# Reading a minibinder's interface with a DUF2845 protein

The surface covered by the binder combined short strands and loops of a DUF2845 domain-containing protein from Xanthomonadales, offering aromatic, aliphatic and charged side chains. The binder was an 80-residue, three-helix miniprotein.

Target sequence: MRIRLLLSLTVALSLYPWPAQAMRCGNQLVLQGMSRYEVRKRCGNPDDESRYYRTVYRQNAINEAVAIEIEIEEWIYDFGSNKFARRLIFVNGRLQDEELVD

Starting binder sequence: DVKLIRKQIITYLDIVLFILDKALNKAKNPKDKKKIKKIIKKVKKIEKKFLKKIKKTKSPEKLAKLFFKLQLMIIKIIND

Modelled complex:
């Protein structure tokens, strides 16, 4: 029974598909698609925040360009001197990307 | 691509430690808990070492070799 548990852990770690965007906060992960609320609940308040808007043009039913505003919010988490700081990028309130900050 | 490989290494370690922590919380047997705690300690030591190494390493080829080495080390620790 103990051997099968250890083998299961080994196999799971070897065969698991790695999500492209994951960040560990304590004993929890934040993943692509999470809301700002969910991320804050797991990781706490960021060390820096900024918000801005970007305009994207799309065609409507009569082939006219329609301006659509996209909200972008960036959070920085500084995890101390022995780790990389992380920049989280939210698009319309959902975690889209996570980057390393030097 | 240096940034991409660094992120892959960090994400791998984040996922490994997350899985180990969940396994620790699920374990009922005190012997199994103790063993998982020792594995977590070893992986965290390796994490600190590799984070320092990947900050200094600017060659994508060297980073890929480090990532492969890390995976082998983690597998050995978990199987031990």
């Amino acid at each position: 029974m103990r051997i099968r548990l250890l083998l299961s852990l080994t196999v799971a770690l070897s065969l698991y598909p790695w999500p492209a965007q994951a960040m560990r906060c304590g004993n929890q992960l934040v993943l692509q698609g999470m809301s700002r609320y969910e991320v804050r609940k797991r990781c706490g308040n960021p060390d820096d925040e900024s918000r801005y808007y970007r305009t994207v043009y799309r065609q409507n039913a009569i082939n006219e360009a329609v301006a659509i505003e996209i909200e972008i919010e960036e959070w920085i988490y500084d995890f101390g001197s022995n780790k990389f700081a992380r920049r989280l990028i939210f698009v319309n309130g959902r975690l889209q990307d996570e980057e390393l900050v030097d | 691509d240096v940034k991409l490989i660094r992120k892959q290494i960090i994400t791998y370690l984040d996922i490994v430690l997350f899985i180990l922590d969940k396994a620790l919380n699920k374990a009922k047997n005190p012997k199994d808990k103790k063993k998982i705690k020792k594995i977590i300690k070893k992986v965290k030591k390796i994490e600190k070492k590799f984070l320092k190494k990947i900050k200094k390493t600017k060659s994508p080829e060297k980073l890929a070799k480090l990532f492969f080495k890390l995976q082998l080390m983690i597998i050995k620790i978990i199987n031990d």

At the outset, binder helix 1 lay against target W18, R24, L29 and L100, while helix 2 reached target K83 and F84. Each variant was built on the best design so far, called the parent sequence. All structures and outcomes here were computed, and none was measured.

## 1. I36L

The takeaway for I36L was that predicted binding held steady. Neither isoleucine nor leucine at this helix 2 position kept a lasting contact with the target, so the swap probably had little to disturb. The parent sequence was retained.

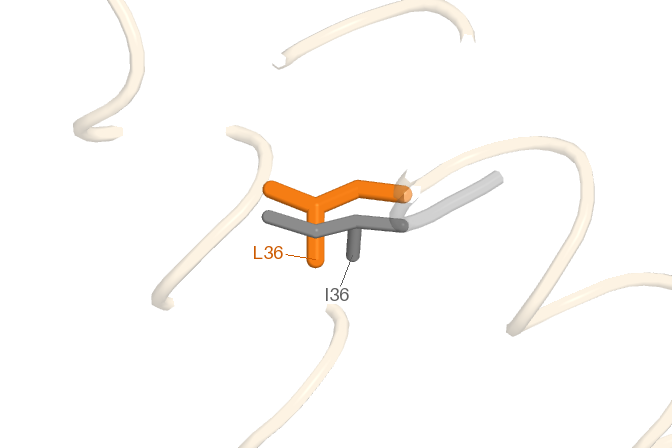
Binder I36L, with the old side chain gray and the new one orange; target residues, blue in these close-ups, are too distant to appear. Only one of the repeated predictions is pictured each time, with dashes for its possible hydrogen bonds; some don't hold up in repeat predictions, and the text doesn't count them.

## 2. R6K/I10V

The effect of R6K/I10V was predicted to be favorable for binding. In helix 1, R6 had rested on target F84, whereas K6 only grazed F84 and L100. Valine kept isoleucine's contacts with both residues using one carbon fewer, and binder K48 gained a contact with target N82. A smaller side chain may have let the helix sit closer, but this pair alone could not apportion the credit. It became the parent sequence.

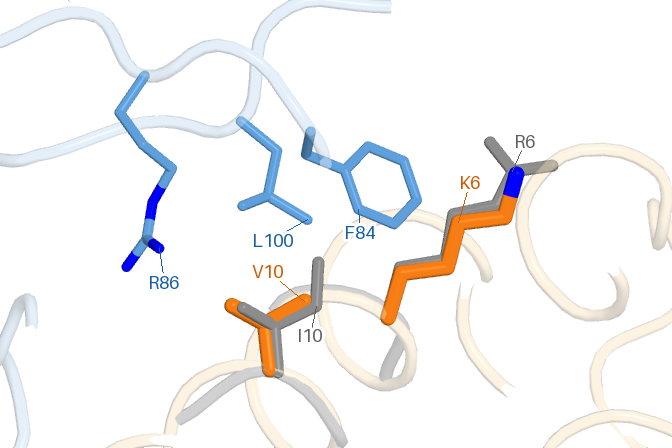
Binder R6K/I10V with target F84, R86 and L100.

## 3. D14G/L17N

Against the parent sequence, D14G/L17N was predicted to bind far worse. In helix 1, D14 had formed salt bridges with target R24 and R86 and a hydrogen bond to the R24 backbone, while L17 lay against R24. The variant had no reliable modelled placement. Losing the carboxylate, losing the leucine and weakening the helix with glycine could each have contributed.

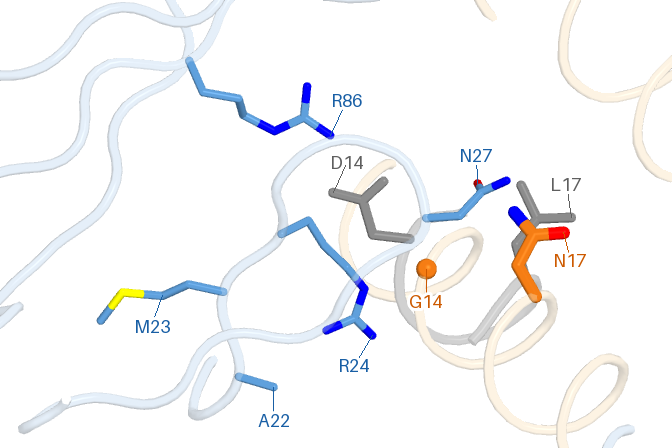
Binder D14G/L17N with target A22, M23, R24, N27 and R86.

## 4. D14Q/L17Y

For D14Q/L17Y, predicted binding deteriorated sharply, and again the binder's position was uncertain. Glutamine can form hydrogen bonds but lacks the charge to pair with arginine, and tyrosine is bulkier than leucine. The grip around target R24 appeared sensitive, although neither mutation was tested alone.

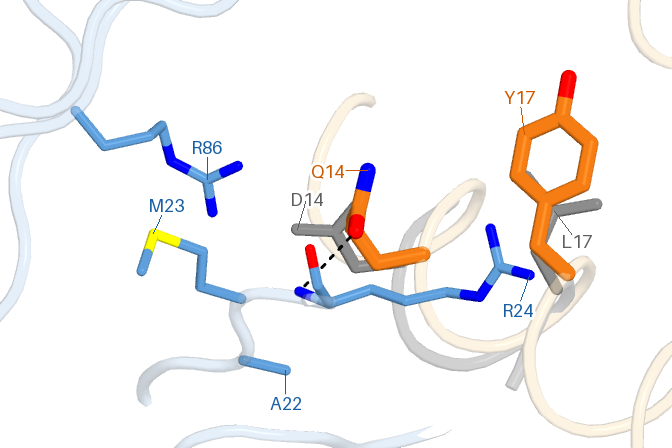
Binder D14Q/L17Y with target A22, M23, R24 and R86.

## 5. K35R

K35R was predicted to be neutral for binding. Lysine in helix 2 had touched target M1, while arginine found no stable partner, suggesting that this peripheral contact mattered little. The parent sequence stayed unchanged.

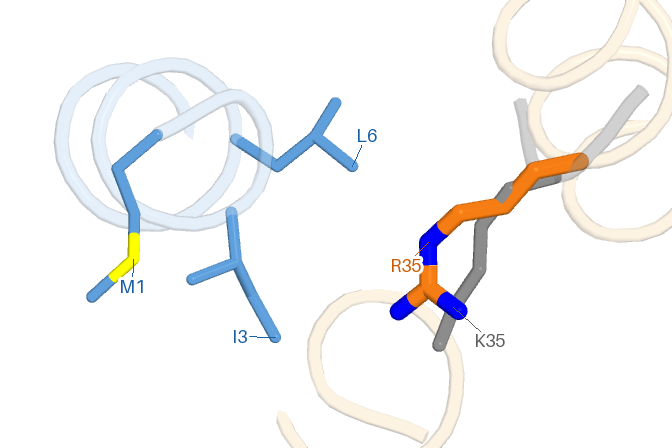
Binder K35R with target M1, I3 and L6.

## 6. K7Q

K7Q was predicted to bind better than the parent sequence. Lysine in helix 1 had made a salt bridge with target E98 and hydrogen bonds to Q21 and the E98 backbone. Glutamine gave these up and simply rested against Q21 and L100. Meanwhile, binder T11 gained contacts with target Q21 and A22, and binder D14 with target M23.

A shorter, neutral side chain may have let the helix settle more snugly, outweighing the lost salt bridge. K7Q joined the parent sequence.

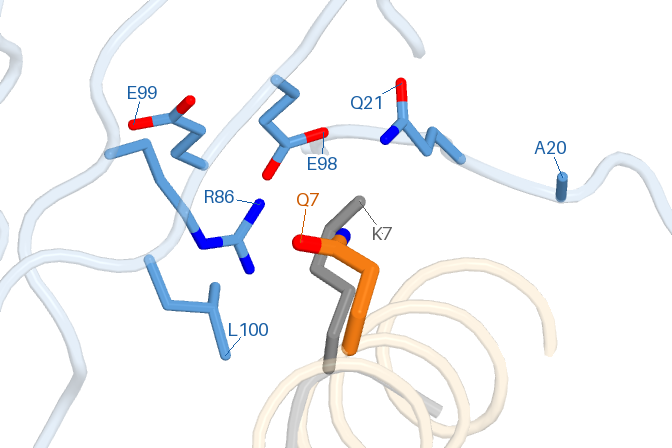
Binder K7Q with target A20, Q21, R86, E98, E99 and L100.

## 7. F18V

With F18V, predicted binding held about level. Phenylalanine in helix 1 had covered target Q28 and L29, while valine kept L29 and touched R24 and N27 instead of Q28. A small hydrophobic side chain apparently sufficed, but the parent sequence kept F18.

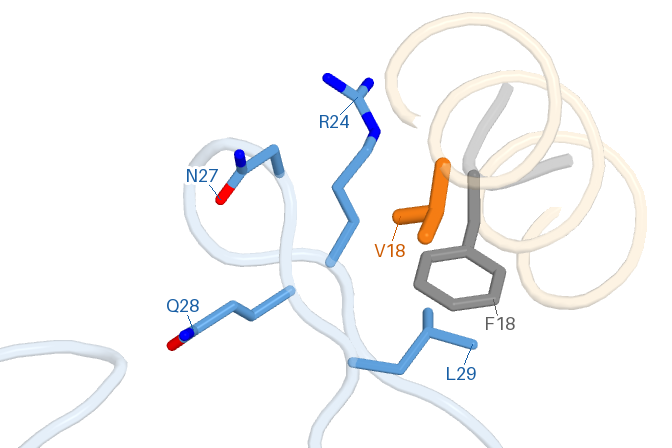
Binder F18V with target R24, N27, Q28 and L29.

## 8. K6Y/T11N

The predicted effect of K6Y/T11N was strongly unfavorable for binding. Tyrosine made fuller contact with target F84 than lysine had. Asparagine preserved threonine's hydrogen bond to the target A20 backbone but lost its contacts with Q21 and A22. Threonine's compact, methyl-bearing shape may have suited that loop, though the bulky tyrosine could also have been responsible.

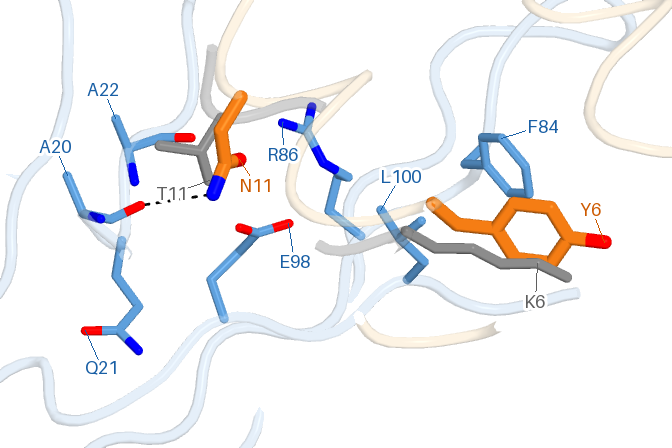
Binder K6Y/T11N with target A20, Q21, A22, F84, R86, E98 and L100.

## 9. K6L/K35P

Predicted binding of K6L/K35P was judged equivalent to that of the parent sequence. Leucine, like lysine, only brushed target F84 and L100, and position 35 remained out of contact. Even the loss of the salt bridge between binder D14 and target R24 brought no evident penalty. Neither mutation was adopted.

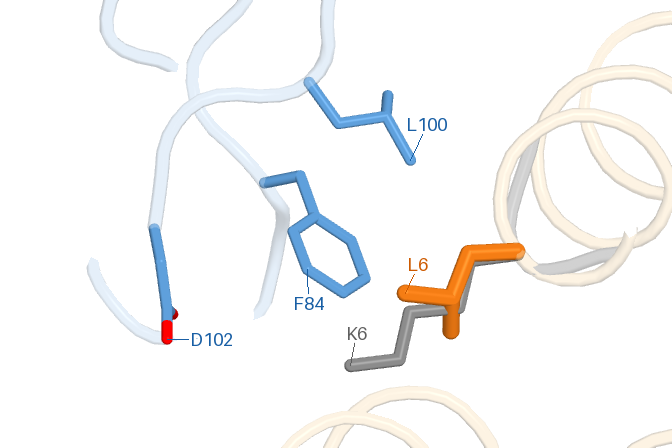
Binder K6L with target F84, L100 and D102.

## 10. V10L/K48L

Predicted binding fell steeply with V10L/K48L. L10 kept valine's contacts with target F84 and L100 and also reached R86, while L48 in helix 2 lost lysine's contact with target N82. Crowding at position 10 would fit the earlier gain with valine, but the change at 48 could equally explain the decline.

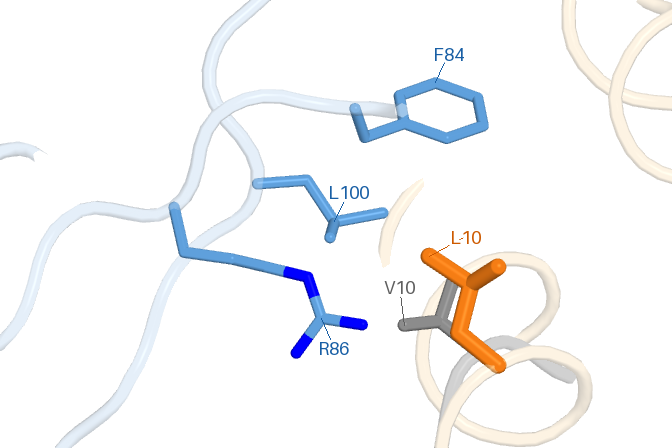
Binder V10L with target F84, R86 and L100.

## 11. K6R

The reversion K6R was predicted to be neutral for binding. Arginine only skimmed target L100, where lysine had skimmed both F84 and L100. This pointed to I10V as the likelier source of the gain in variant 2, although position 7 had changed since then. The parent sequence kept K6.

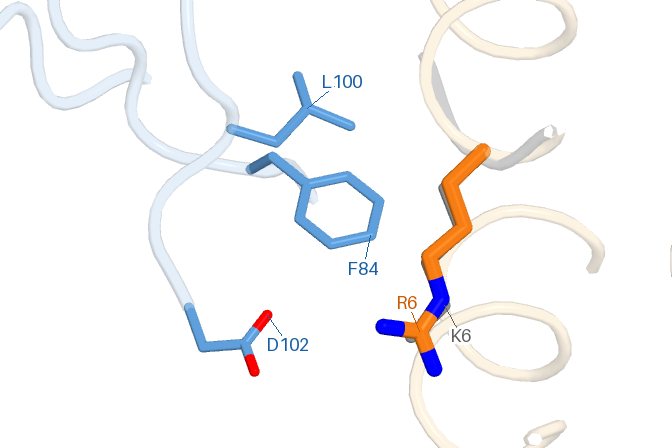
Binder K6R with target F84, L100 and D102.

## 12. Y12D/L17S

Y12D/L17S was predicted to bind far worse than the parent sequence. Tyrosine in helix 1 had lain against target W18, whereas aspartate made only glancing contact with S14 and W18. Serine still touched target R24, but binder D14 lost its salt bridge there as binder D21 gained one. Both mutations removed nonpolar surface, a plausible cost that could not be divided between them.

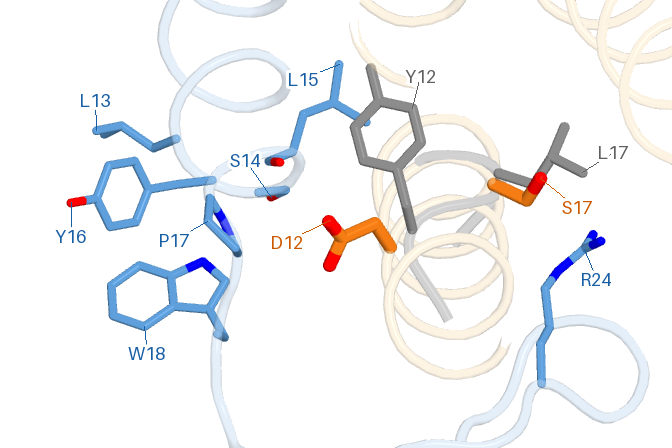
Binder Y12D/L17S with target L13 through W18 and R24.

## 13. K55E/I78Q

For K55E/I78Q, predicted binding dropped markedly. K55 in helix 2 had hydrogen-bonded to the backbone of target S81 and K83. Glutamate, unable to donate such bonds, kept only the contact with F84. In helix 3, Q78 gained a hydrogen bond to target T10 where isoleucine had no steady partner. Either mutation might have caused the drop.

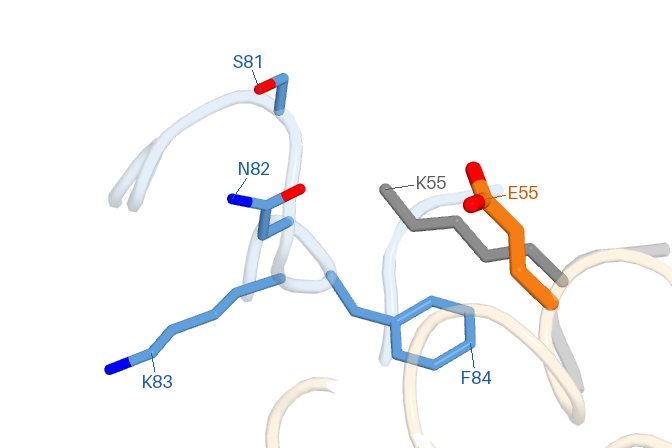
Binder K55E with target S81, N82, K83 and F84.

## 14. K55M

K55M alone was predicted to be unfavorable for binding. Methionine lay against target K83 and F84 but, like glutamate, lost both backbone hydrogen bonds. Since it resembles lysine's nonpolar stem, the result suggested that the terminal amino group was useful on this loop.

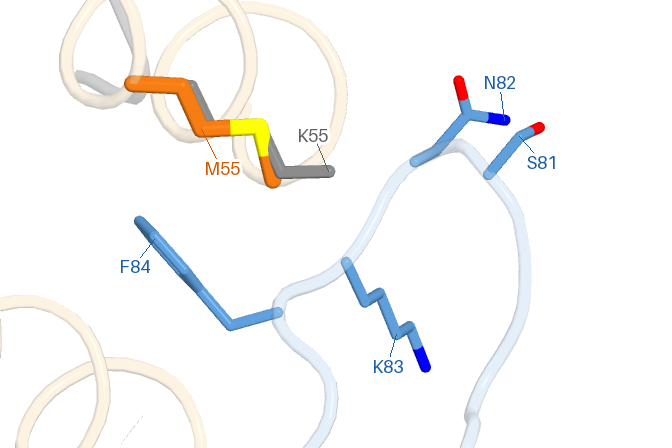
Binder K55M with target S81, N82, K83 and F84.

## 15. F18D

Beside the parent sequence, F18D was judged far weaker in predicted binding. Aspartate still touched target L29 but lost Q28, and binder Q7 and T11 lost their packing against target Q21. Because valine had been tolerated, the likely problem was placing a charge against leucine, more than losing the ring.

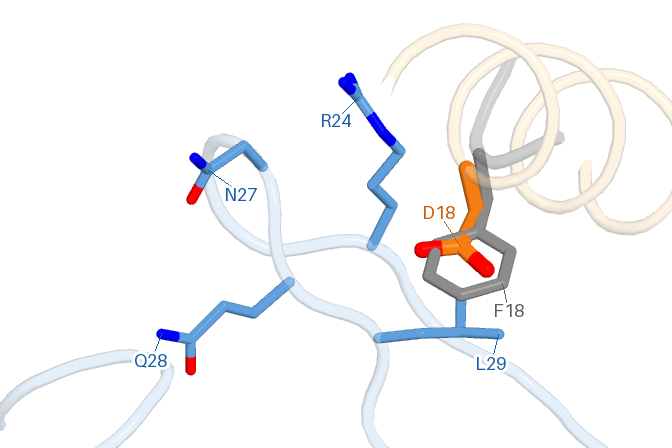
Binder F18D with target R24, N27, Q28 and L29.

## 16. E47D

Predicted binding deteriorated greatly with E47D. Glutamate in helix 2 had only just reached target R24 and K83, and the shorter aspartate made no steady contact. Binder Q7, T11 and D14 each lost a contact too, hinting at a wider shift. The faint local contacts did not explain so large an effect.

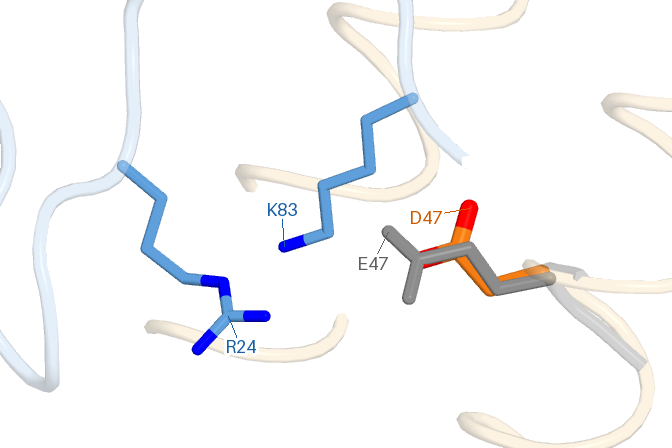
Binder E47D with target R24 and K83.

## 17. D32L/I75A

D32L/I75A had a neutral predicted effect on binding. Neither original residue had held a steady target contact. L32 in helix 2 merely grazed target R2, and A75 in helix 3 stayed clear of the interface. The parent sequence was retained.

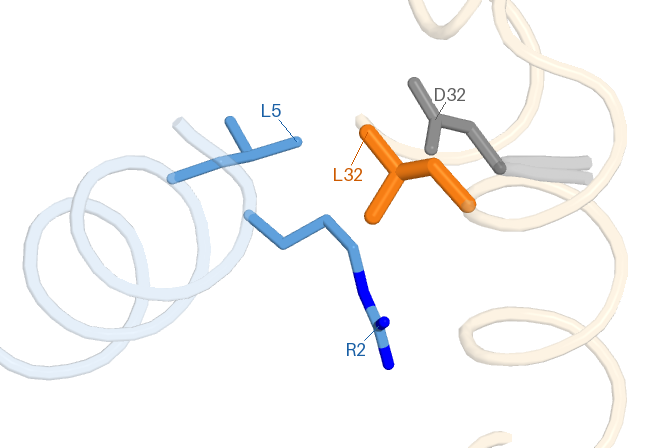
Binder D32L with target R2 and L5.

## What this target wants from a binder

The best design was variant 6, carrying R6K/K7Q/I10V. It was predicted to bind far better than the starting binder, with a confidently modelled interface.

Final binder sequence: DVKLIKQQIVTYLDIVLFILDKALNKAKNPKDKKKIKKIIKKVKKIEKKFLKKIKKTKSPEKLAKLFFKLQLMIIKIIND

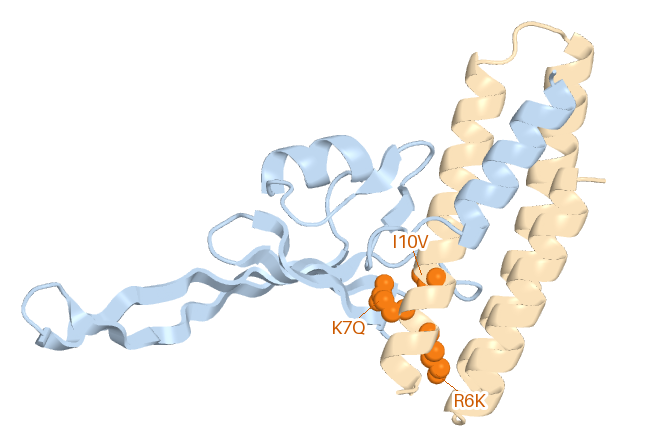
The final complex, with the target pale blue, the binder pale orange and the side chains of R6K/K7Q/I10V as orange spheres.

Along binder helix 1, the predictions favored neutral glutamine at 7 and probably compact valine at 10, the latter against target F84 and L100. Position 18 suited a hydrophobic residue, large or small, over target L29. Paired mutations supported, less directly, keeping T11 at the target A20–A22 loop, aromatic Y12 on target W18, acidic D14 between target R24 and R86, and nonpolar L17 on R24.

In helix 2, the predictions favored glutamate at 47 and lysine at 55, which bonded to the target's S81 and K83 backbone. Binder L51 and I54 covered target F84, and binder I15 and F67 met target W18, though none of these was varied.

The changes to avoid were aspartate at 18 or 47, removal of the amino group at 55, and joint replacement of D14 and L17. Extra bulk at 10 also deserved caution. Position 6 accepted lysine, arginine or leucine, and the substitutions tried at 32, 35, 36 and 75 made little predicted difference.